The starting design is a helical minibinder of 63 residues, and it has no reliably predicted way of sitting on its target, a DinB family protein from Bacillaceae.

Target: MKTMEEMKTHYNSFDSWILSLKQMSNEEWFHPIQKGKWSAAEIVSHLIAWDRFTLDQRLGKLKENAVLDPFPDFQSVNDRAAEYANSGITKDELIAEFMEVRSAAVEGFLKFDGEEHQFHFKIGNHPFTIASYMEDFIGHDLHHKAQINAFLEKNESTGKA

Starting binder: MSYIERARKVLEEIRRRFGGDLSAAQRRQLERIARALENPGSIDPAEASAVLVQLQMMGNFLQ

The two are predicted to dock like this:
């Protein structure tokens, strides 16, 4: 199953990359990656919030011909995630939370077999298969990885932030 | 709040928060969606819910 193996390969690589963020200083961790954008802390908290939503509101409902509600107000979810990142939680605590929640969400996806990956469902009236939903999940991860890595490359070139 | 009203709200948030960051392709997509949302009676609830989800995915990607 290509999507199952893609998911496993992605999550092994992505988990390793998230753990590497422990090397960031606190100054780097909380510094906006670009003016008007999130910090790495806020991005990781954002990933946790959407992993919790997926775990709590999607995975148990995915089946052939399911019709699921549209997403919640994404700005409300994202604003609370940003507040949480700045609540006094440490970098190591937040990374540990990511690992725990992500592991539960991945376990949920891995329970689908190869035939179930082709189950068709809708969010609102927007069509998905389980495979295409997992691909969007991976794409979202890689987008944020690219953002943080670009920030870290810039800091290495210019020295201390 | 209807799907149309929710979709208009998300469209406004994208323009307000991310208007300077949009690619040419993203601007064209938003413009097509905005026109579809402006035509009362031309968009049914199923179309509106699909449009809402498209906007939510775009807005979350632009974060």

Every structure and outcome here comes from computation, and none has been measured in an experiment. Substitutions are always in the binder, and each variant is made from, and compared with, the working design, the best one so far.

Problem 1. Phe61 lies in the binder's third helix, with no dependable contacts to go on. What does F61Q do?

Solution. Predicted binding is about the same, so Phe61 stays. The pose remains uncertain, which leaves the role of the aromatic ring open.

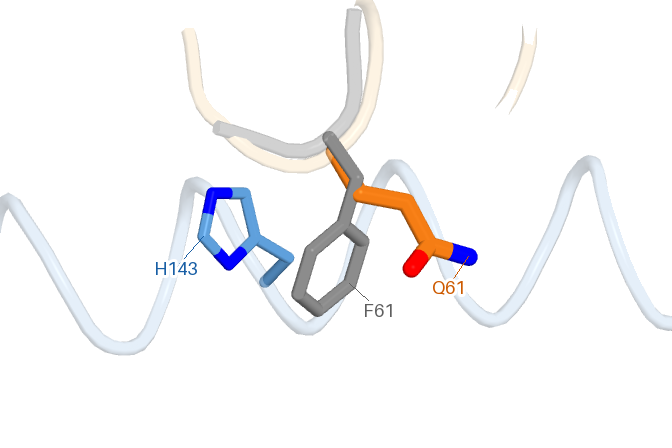
F61Q beside target His143, with the old side chain in gray, the new one in orange and the target in blue. Dashes in these pictures mark polar contacts in a single prediction; the text follows the consensus of the predictions, so the two can differ.

Problem 2. F18N+Q56L makes a position in helix 1 polar and one in helix 3 nonpolar. Neither old residue has established partners. How does the pair fare?

Solution. It is expected to hurt and is dropped. The binder still lacks a clear placement, and neither substitution can be blamed alone.

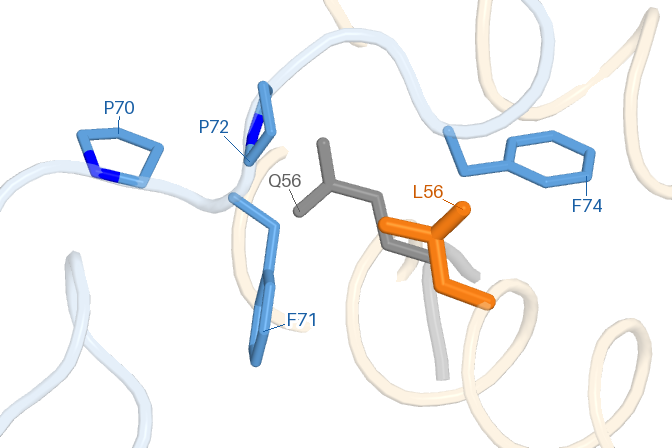
Q56L with target Pro70, Phe71, Pro72 and Phe74.

Problem 3. What happens when Q56G removes the side chain of that same glutamine?

Solution. The variant is predicted to bind more weakly, and Gln56 is retained. No trustworthy contacts explain this, though glycine's flexibility may destabilize the helix, or the glutamine amide may itself be useful.

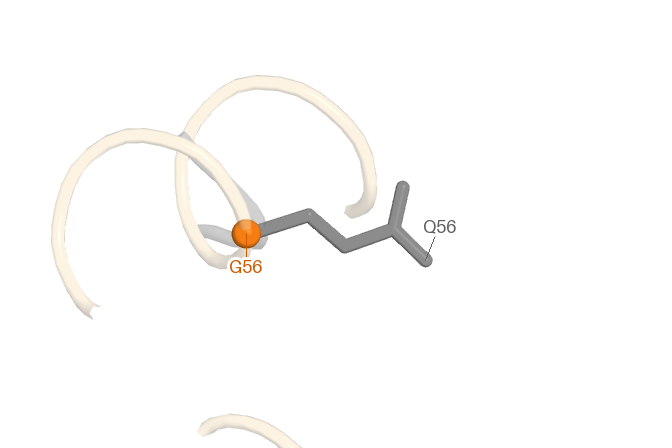
Q56G, with the old binder laid onto the new pose and no target residue near enough to draw.

Problem 4. A50L+N60D adds bulk and a negative charge to helix 3, at positions whose contacts are unknown. Does it help or hurt?

Solution. It is expected to hurt, so both are discarded. With no settled pose, the cause cannot be traced.

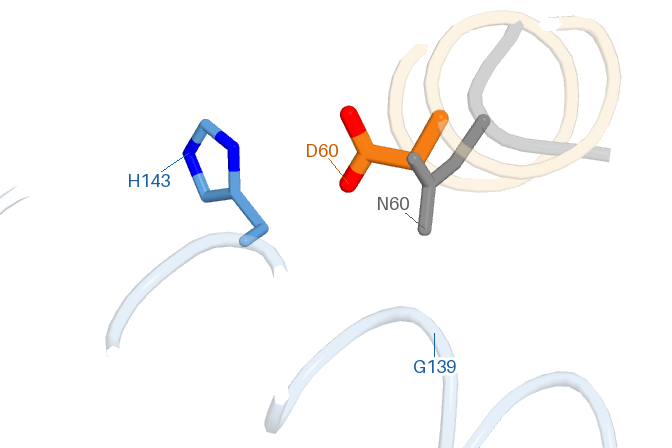
N60D near target Gly139 and His143, with the old binder laid onto the new pose.

Problem 5. Ala46, early in helix 3, has no assignable partner. What follows when A46G removes its methyl group?

Solution. The prediction hardly moves and the placement stays doubtful. The working design keeps alanine.

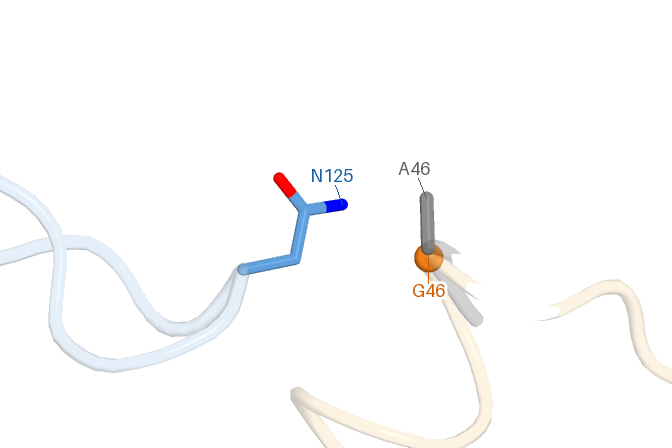
A46G beside target Asn125.

Problem 6. A50S+F61L adds a hydroxyl and swaps a ring for an aliphatic side chain, again in helix 3 and without known contacts. What is the effect?

Solution. No real change in binding is expected, and no definite pose emerges. Neither substitution is kept.

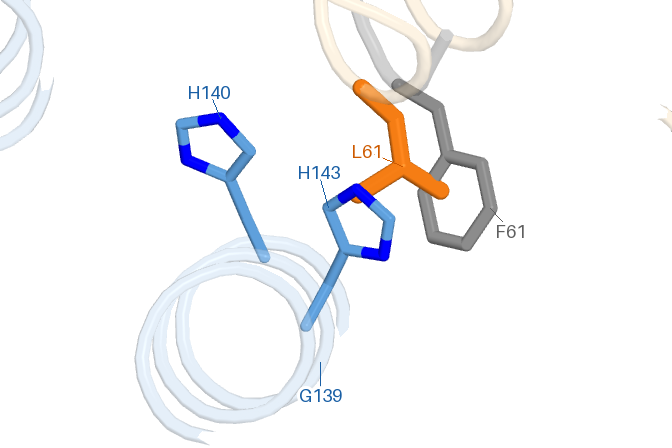
F61L with target Gly139, His140 and His143.

Problem 7. L52I moves the branch point of a helix 3 side chain whose partners are undetermined. Does that matter?

Solution. The variant is predicted to bind worse, so Leu52 remains. Isoleucine suits helices less well than leucine, a possible cause that the unresolved pose cannot confirm.

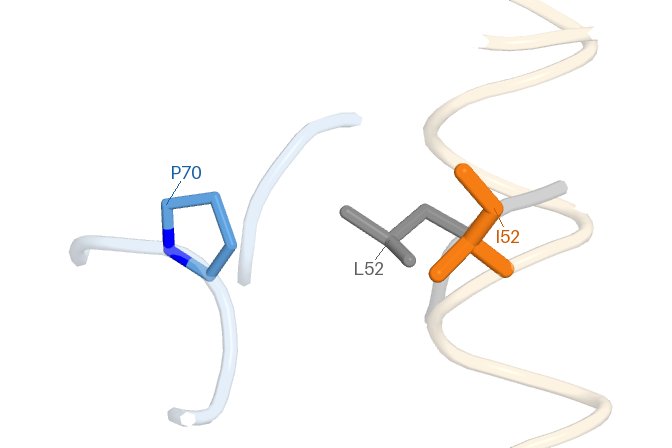
L52I beside target Pro70.

Problem 8. E13D+V53A shortens side chains in helices 1 and 3, neither with reliable contacts. How does binding respond?

Solution. Weaker binding is predicted, and the pair is set aside. Losing valine's nonpolar surface might matter, but the pose is too uncertain to tell.

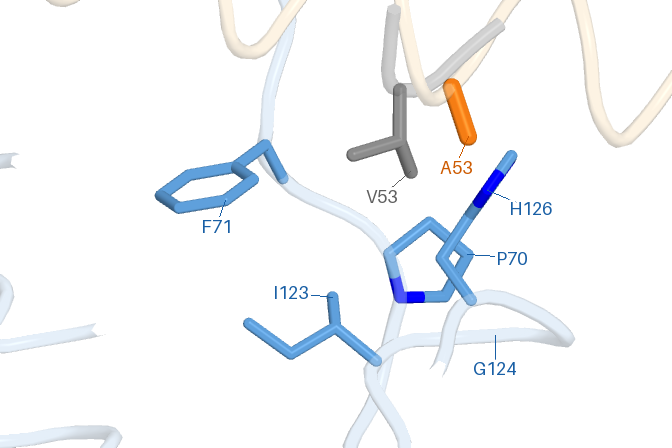
V53A with target Pro70, Phe71, Ile123, Gly124 and His126.

Problem 9. R17D+F61W reverses a charge in helix 1 and enlarges a ring in helix 3. Neither old residue has a defined partner. What results?

Solution. This variant is predicted to bind better and becomes the working design. It has a credible pose, in which Trp61 rests against target Gly139, His140 and His143 and makes a backbone hydrogen bond to His143, while Asp17 only grazes target Gln75. The larger ring may help seat the binder, although the two effects cannot be separated.

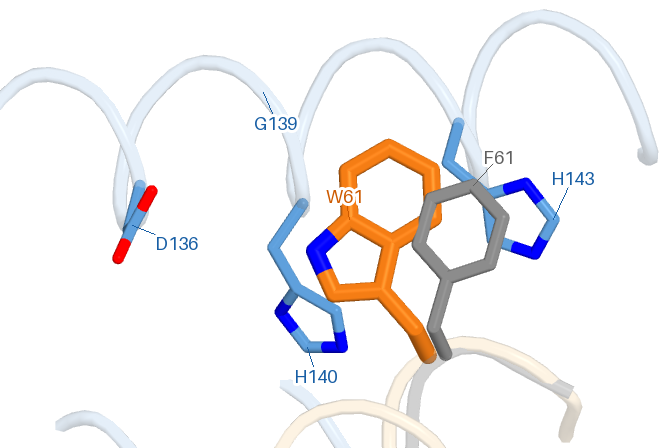
F61W with target Asp136, Gly139, His140 and His143.

Problem 10. Asn60 in helix 3 lies against target Trp50 and hydrogen bonds to target Asn78. What does N60I do?

Solution. Tighter binding is predicted, and the substitution is carried forward. Ile60 nestles among target Trp50, Phe71 and Phe74, with a backbone hydrogen bond to target His46. A nonpolar side chain probably suits this aromatic patch well enough to outweigh losing both the Asn78 bond and the contact of binder Ser49 with target Gly124.

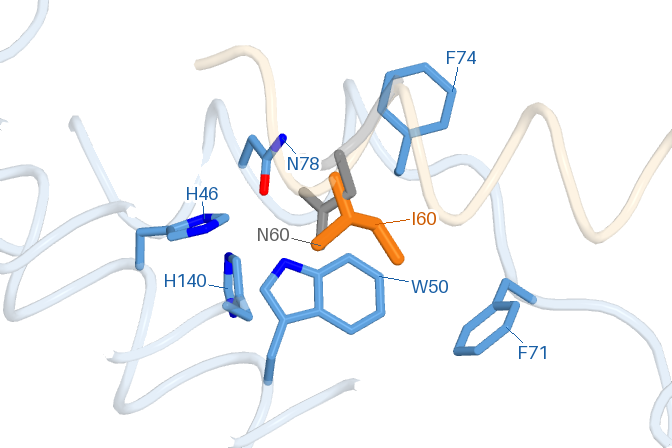
N60I with target His46, Trp50, Phe71, Phe74, Asn78 and His140.

Problem 11. Ile33 in helix 2 makes no lasting target contact, while Trp61 meets target Gly139, His140 and His143. How does I33L+W61F compare?

Solution. The pair is expected to help, and both are adopted. Phe61 keeps the His140 packing and the backbone bond to His143, while Leu33 stays off the interface. Binder Ser49 regains target Gly124, and binder Ala46 loses a backbone hydrogen bond to target Asn125. These contacts offer no clear explanation; leucine may steady helix 2, or the smaller ring may now fit more comfortably.

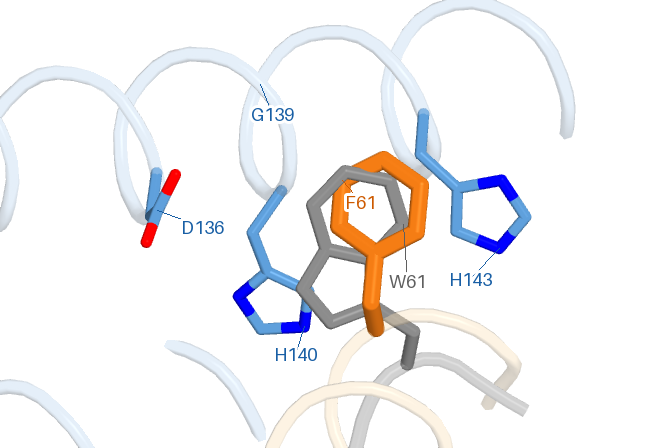
W61F with target Asp136, Gly139, His140 and His143.

Problem 12. Gln63, at the binder's tail, touches target Trp38, His46 and Asn78 and forms a backbone hydrogen bond to target Gln147. What comes of Q63K?

Solution. Predicted binding is essentially unchanged, and Gln63 stays. Lys63 retains only the Trp38 contact, suggesting that the others contribute little.

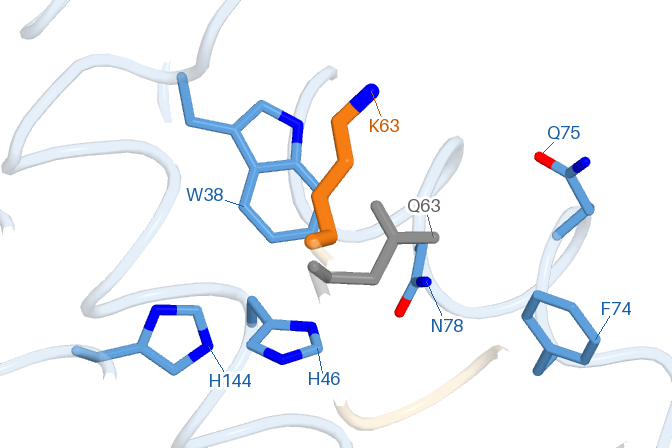
Q63K with target Trp38, His46, Phe74, Gln75, Asn78 and His144.

Problem 13. Glu13 in helix 1 sits near the like charge of target Asp73, Ala24 in helix 2 has no steady partner, and Leu62 in helix 3 brushes target His143. What does E13A+A24P+L62W do?

Solution. It is predicted to bind more tightly, so all three enter the working design. Ala13 lightly touches target Phe74 and Gln75, Pro24 finds no partner, and Trp62 merely skims His143. Binder Tyr3, Ser49 and Gln63 lose their packing with target Pro70, Gly124 and His46, respectively. Relief of charge repulsion is a plausible reason for the gain, but E13A is not tested alone.

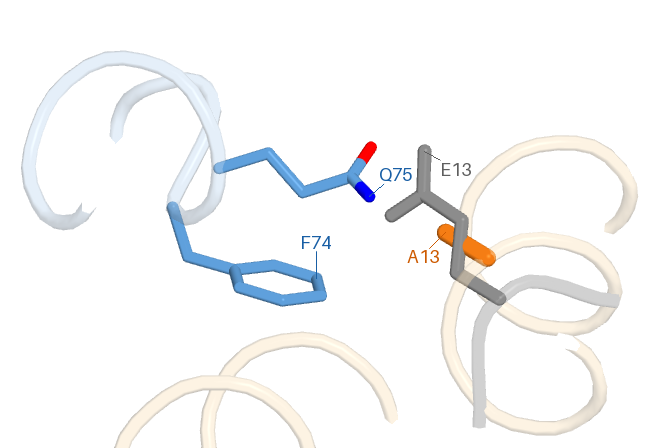
E13A beside target Phe74 and Gln75.

Problem 14. Asp17 in helix 1 hydrogen bonds to target Gln75. What is the effect of D17Q?

Solution. The substitution is expected to help and is kept. Gln17 makes only glancing contact with target Phe74 and Gln75, so direct contacts do not explain the gain. Perhaps a neutral side chain is more welcome than an acid along the target stretch that carries Asp73.

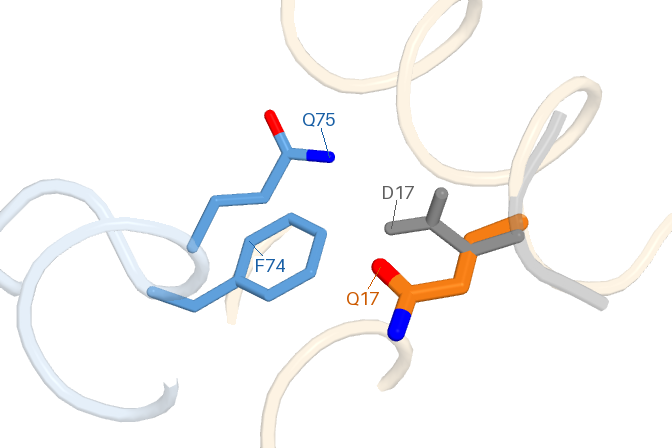
D17Q beside target Phe74 and Gln75.

Problem 15. Ala13 now rests on target Phe74, and Ile60 on target Trp50 and Phe71. How does A13V+I60K fare?

Solution. It is predicted to bind far worse and is rejected. Val13 reaches target Phe74 and Gln75, while Lys60 keeps Phe71 but loses Trp50. Binder Tyr3, Arg6 and Phe61 gain interactions, but Ile14 leaves target Phe74, Phe61 leaves target Phe137, and Ala46 loses the backbone bond it had recovered with target Asn125. Placing a charge in the aromatic patch is the likeliest cause, though valine may contribute.

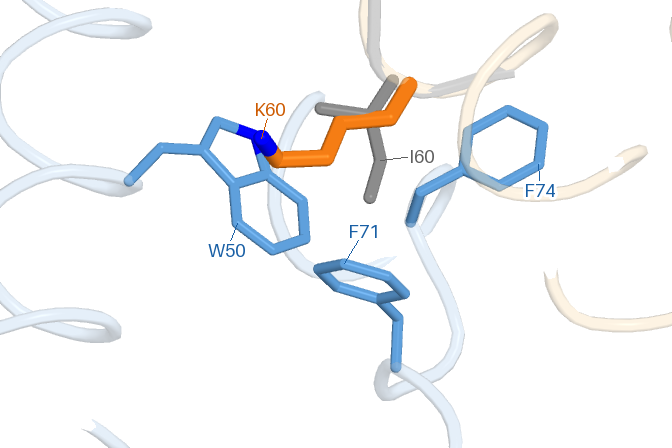
I60K with target Trp50, Phe71 and Phe74.

Problem 16. Phe18 in helix 1 has no persistent contact with the target. What happens when F18Y adds a hydroxyl?

Solution. Binding is predicted to weaken, so Phe18 stays. Tyr18 does not engage the target either, leaving the result unexplained by contacts. The hydroxyl might disturb the binder's own packing.

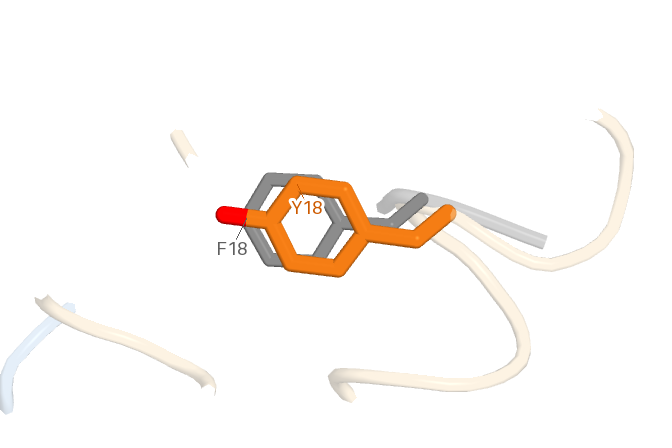
F18Y, with no target residue near enough to draw.

Problem 17. In helix 3, Ser49 hydrogen bonds to the backbone of target Asn125, and Phe61 lies against target Asp136, Phe137 and His140. What does S49T+F61W do?

Solution. The pair is expected to hurt and is not adopted. Thr49 keeps the hydrogen bond and adds target Gly124, and Ile60 gains target Phe74, but Trp61 holds only His140. The larger ring may fit this pose poorly. Since F61W was part of a favorable pair earlier, its effect may depend on context, or the accompanying substitutions may decide the outcomes.

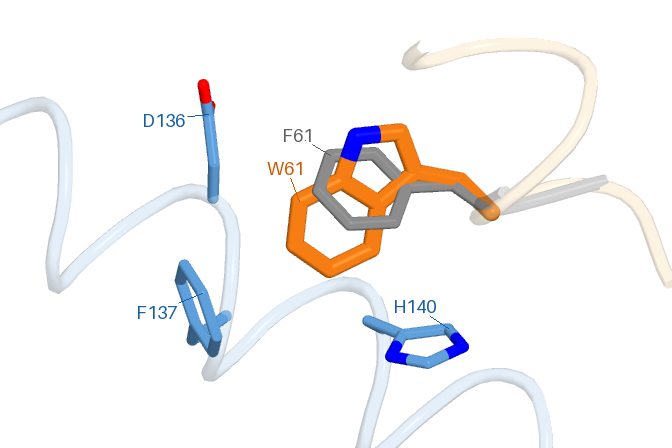
F61W with target Asp136, Phe137 and His140.

The best design overall is the variant from Problem 14, which differs from the start by E13A+R17Q+A24P+I33L+N60I+L62W. It is predicted to bind far better than the starting design, and its interface is modelled with confidence.

Final binder: MSYIERARKVLEAIRRQFGGDLSPAQRRQLERLARALENPGSIDPAEASAVLVQLQMMGIFWQ

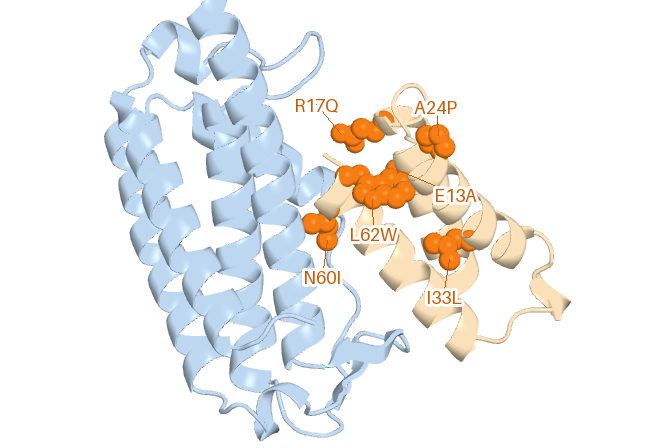
The final complex, with the target in pale blue, the binder in pale orange and side chains that differ from the start as orange spheres.

For this target, the predictions favor a third helix that presents nonpolar side chains to an aromatic surface. The clearest case is binder Ile60 against target Trp50 and Phe71. Nearby, binder Leu52, Val53 and Met57 cover target Pro70, Phe71, Ile123, His126 and Phe128, and Phe61 lays its ring against target Asp136, Phe137 and His140. Polar side chains complete the fit: binder Ser49 and Gln56 hydrogen bond to the target backbone at Asn125 and Phe71, and binder Asp21 forms a salt bridge with target Lys37. In helix 1, the predictions favor nonpolar Val10, Ala13 and Ile14 around target Phe74, with neutral glutamine preferred to aspartate at position 17.

They argue against glycine at binder position 56, isoleucine at 52 and tyrosine at 18. More tentatively, because the evidence comes from combined substitutions, they disfavor a charge at 60, an acid at 13 near target Asp73, a smaller side chain at 53, and tryptophan at 61 in the final interface.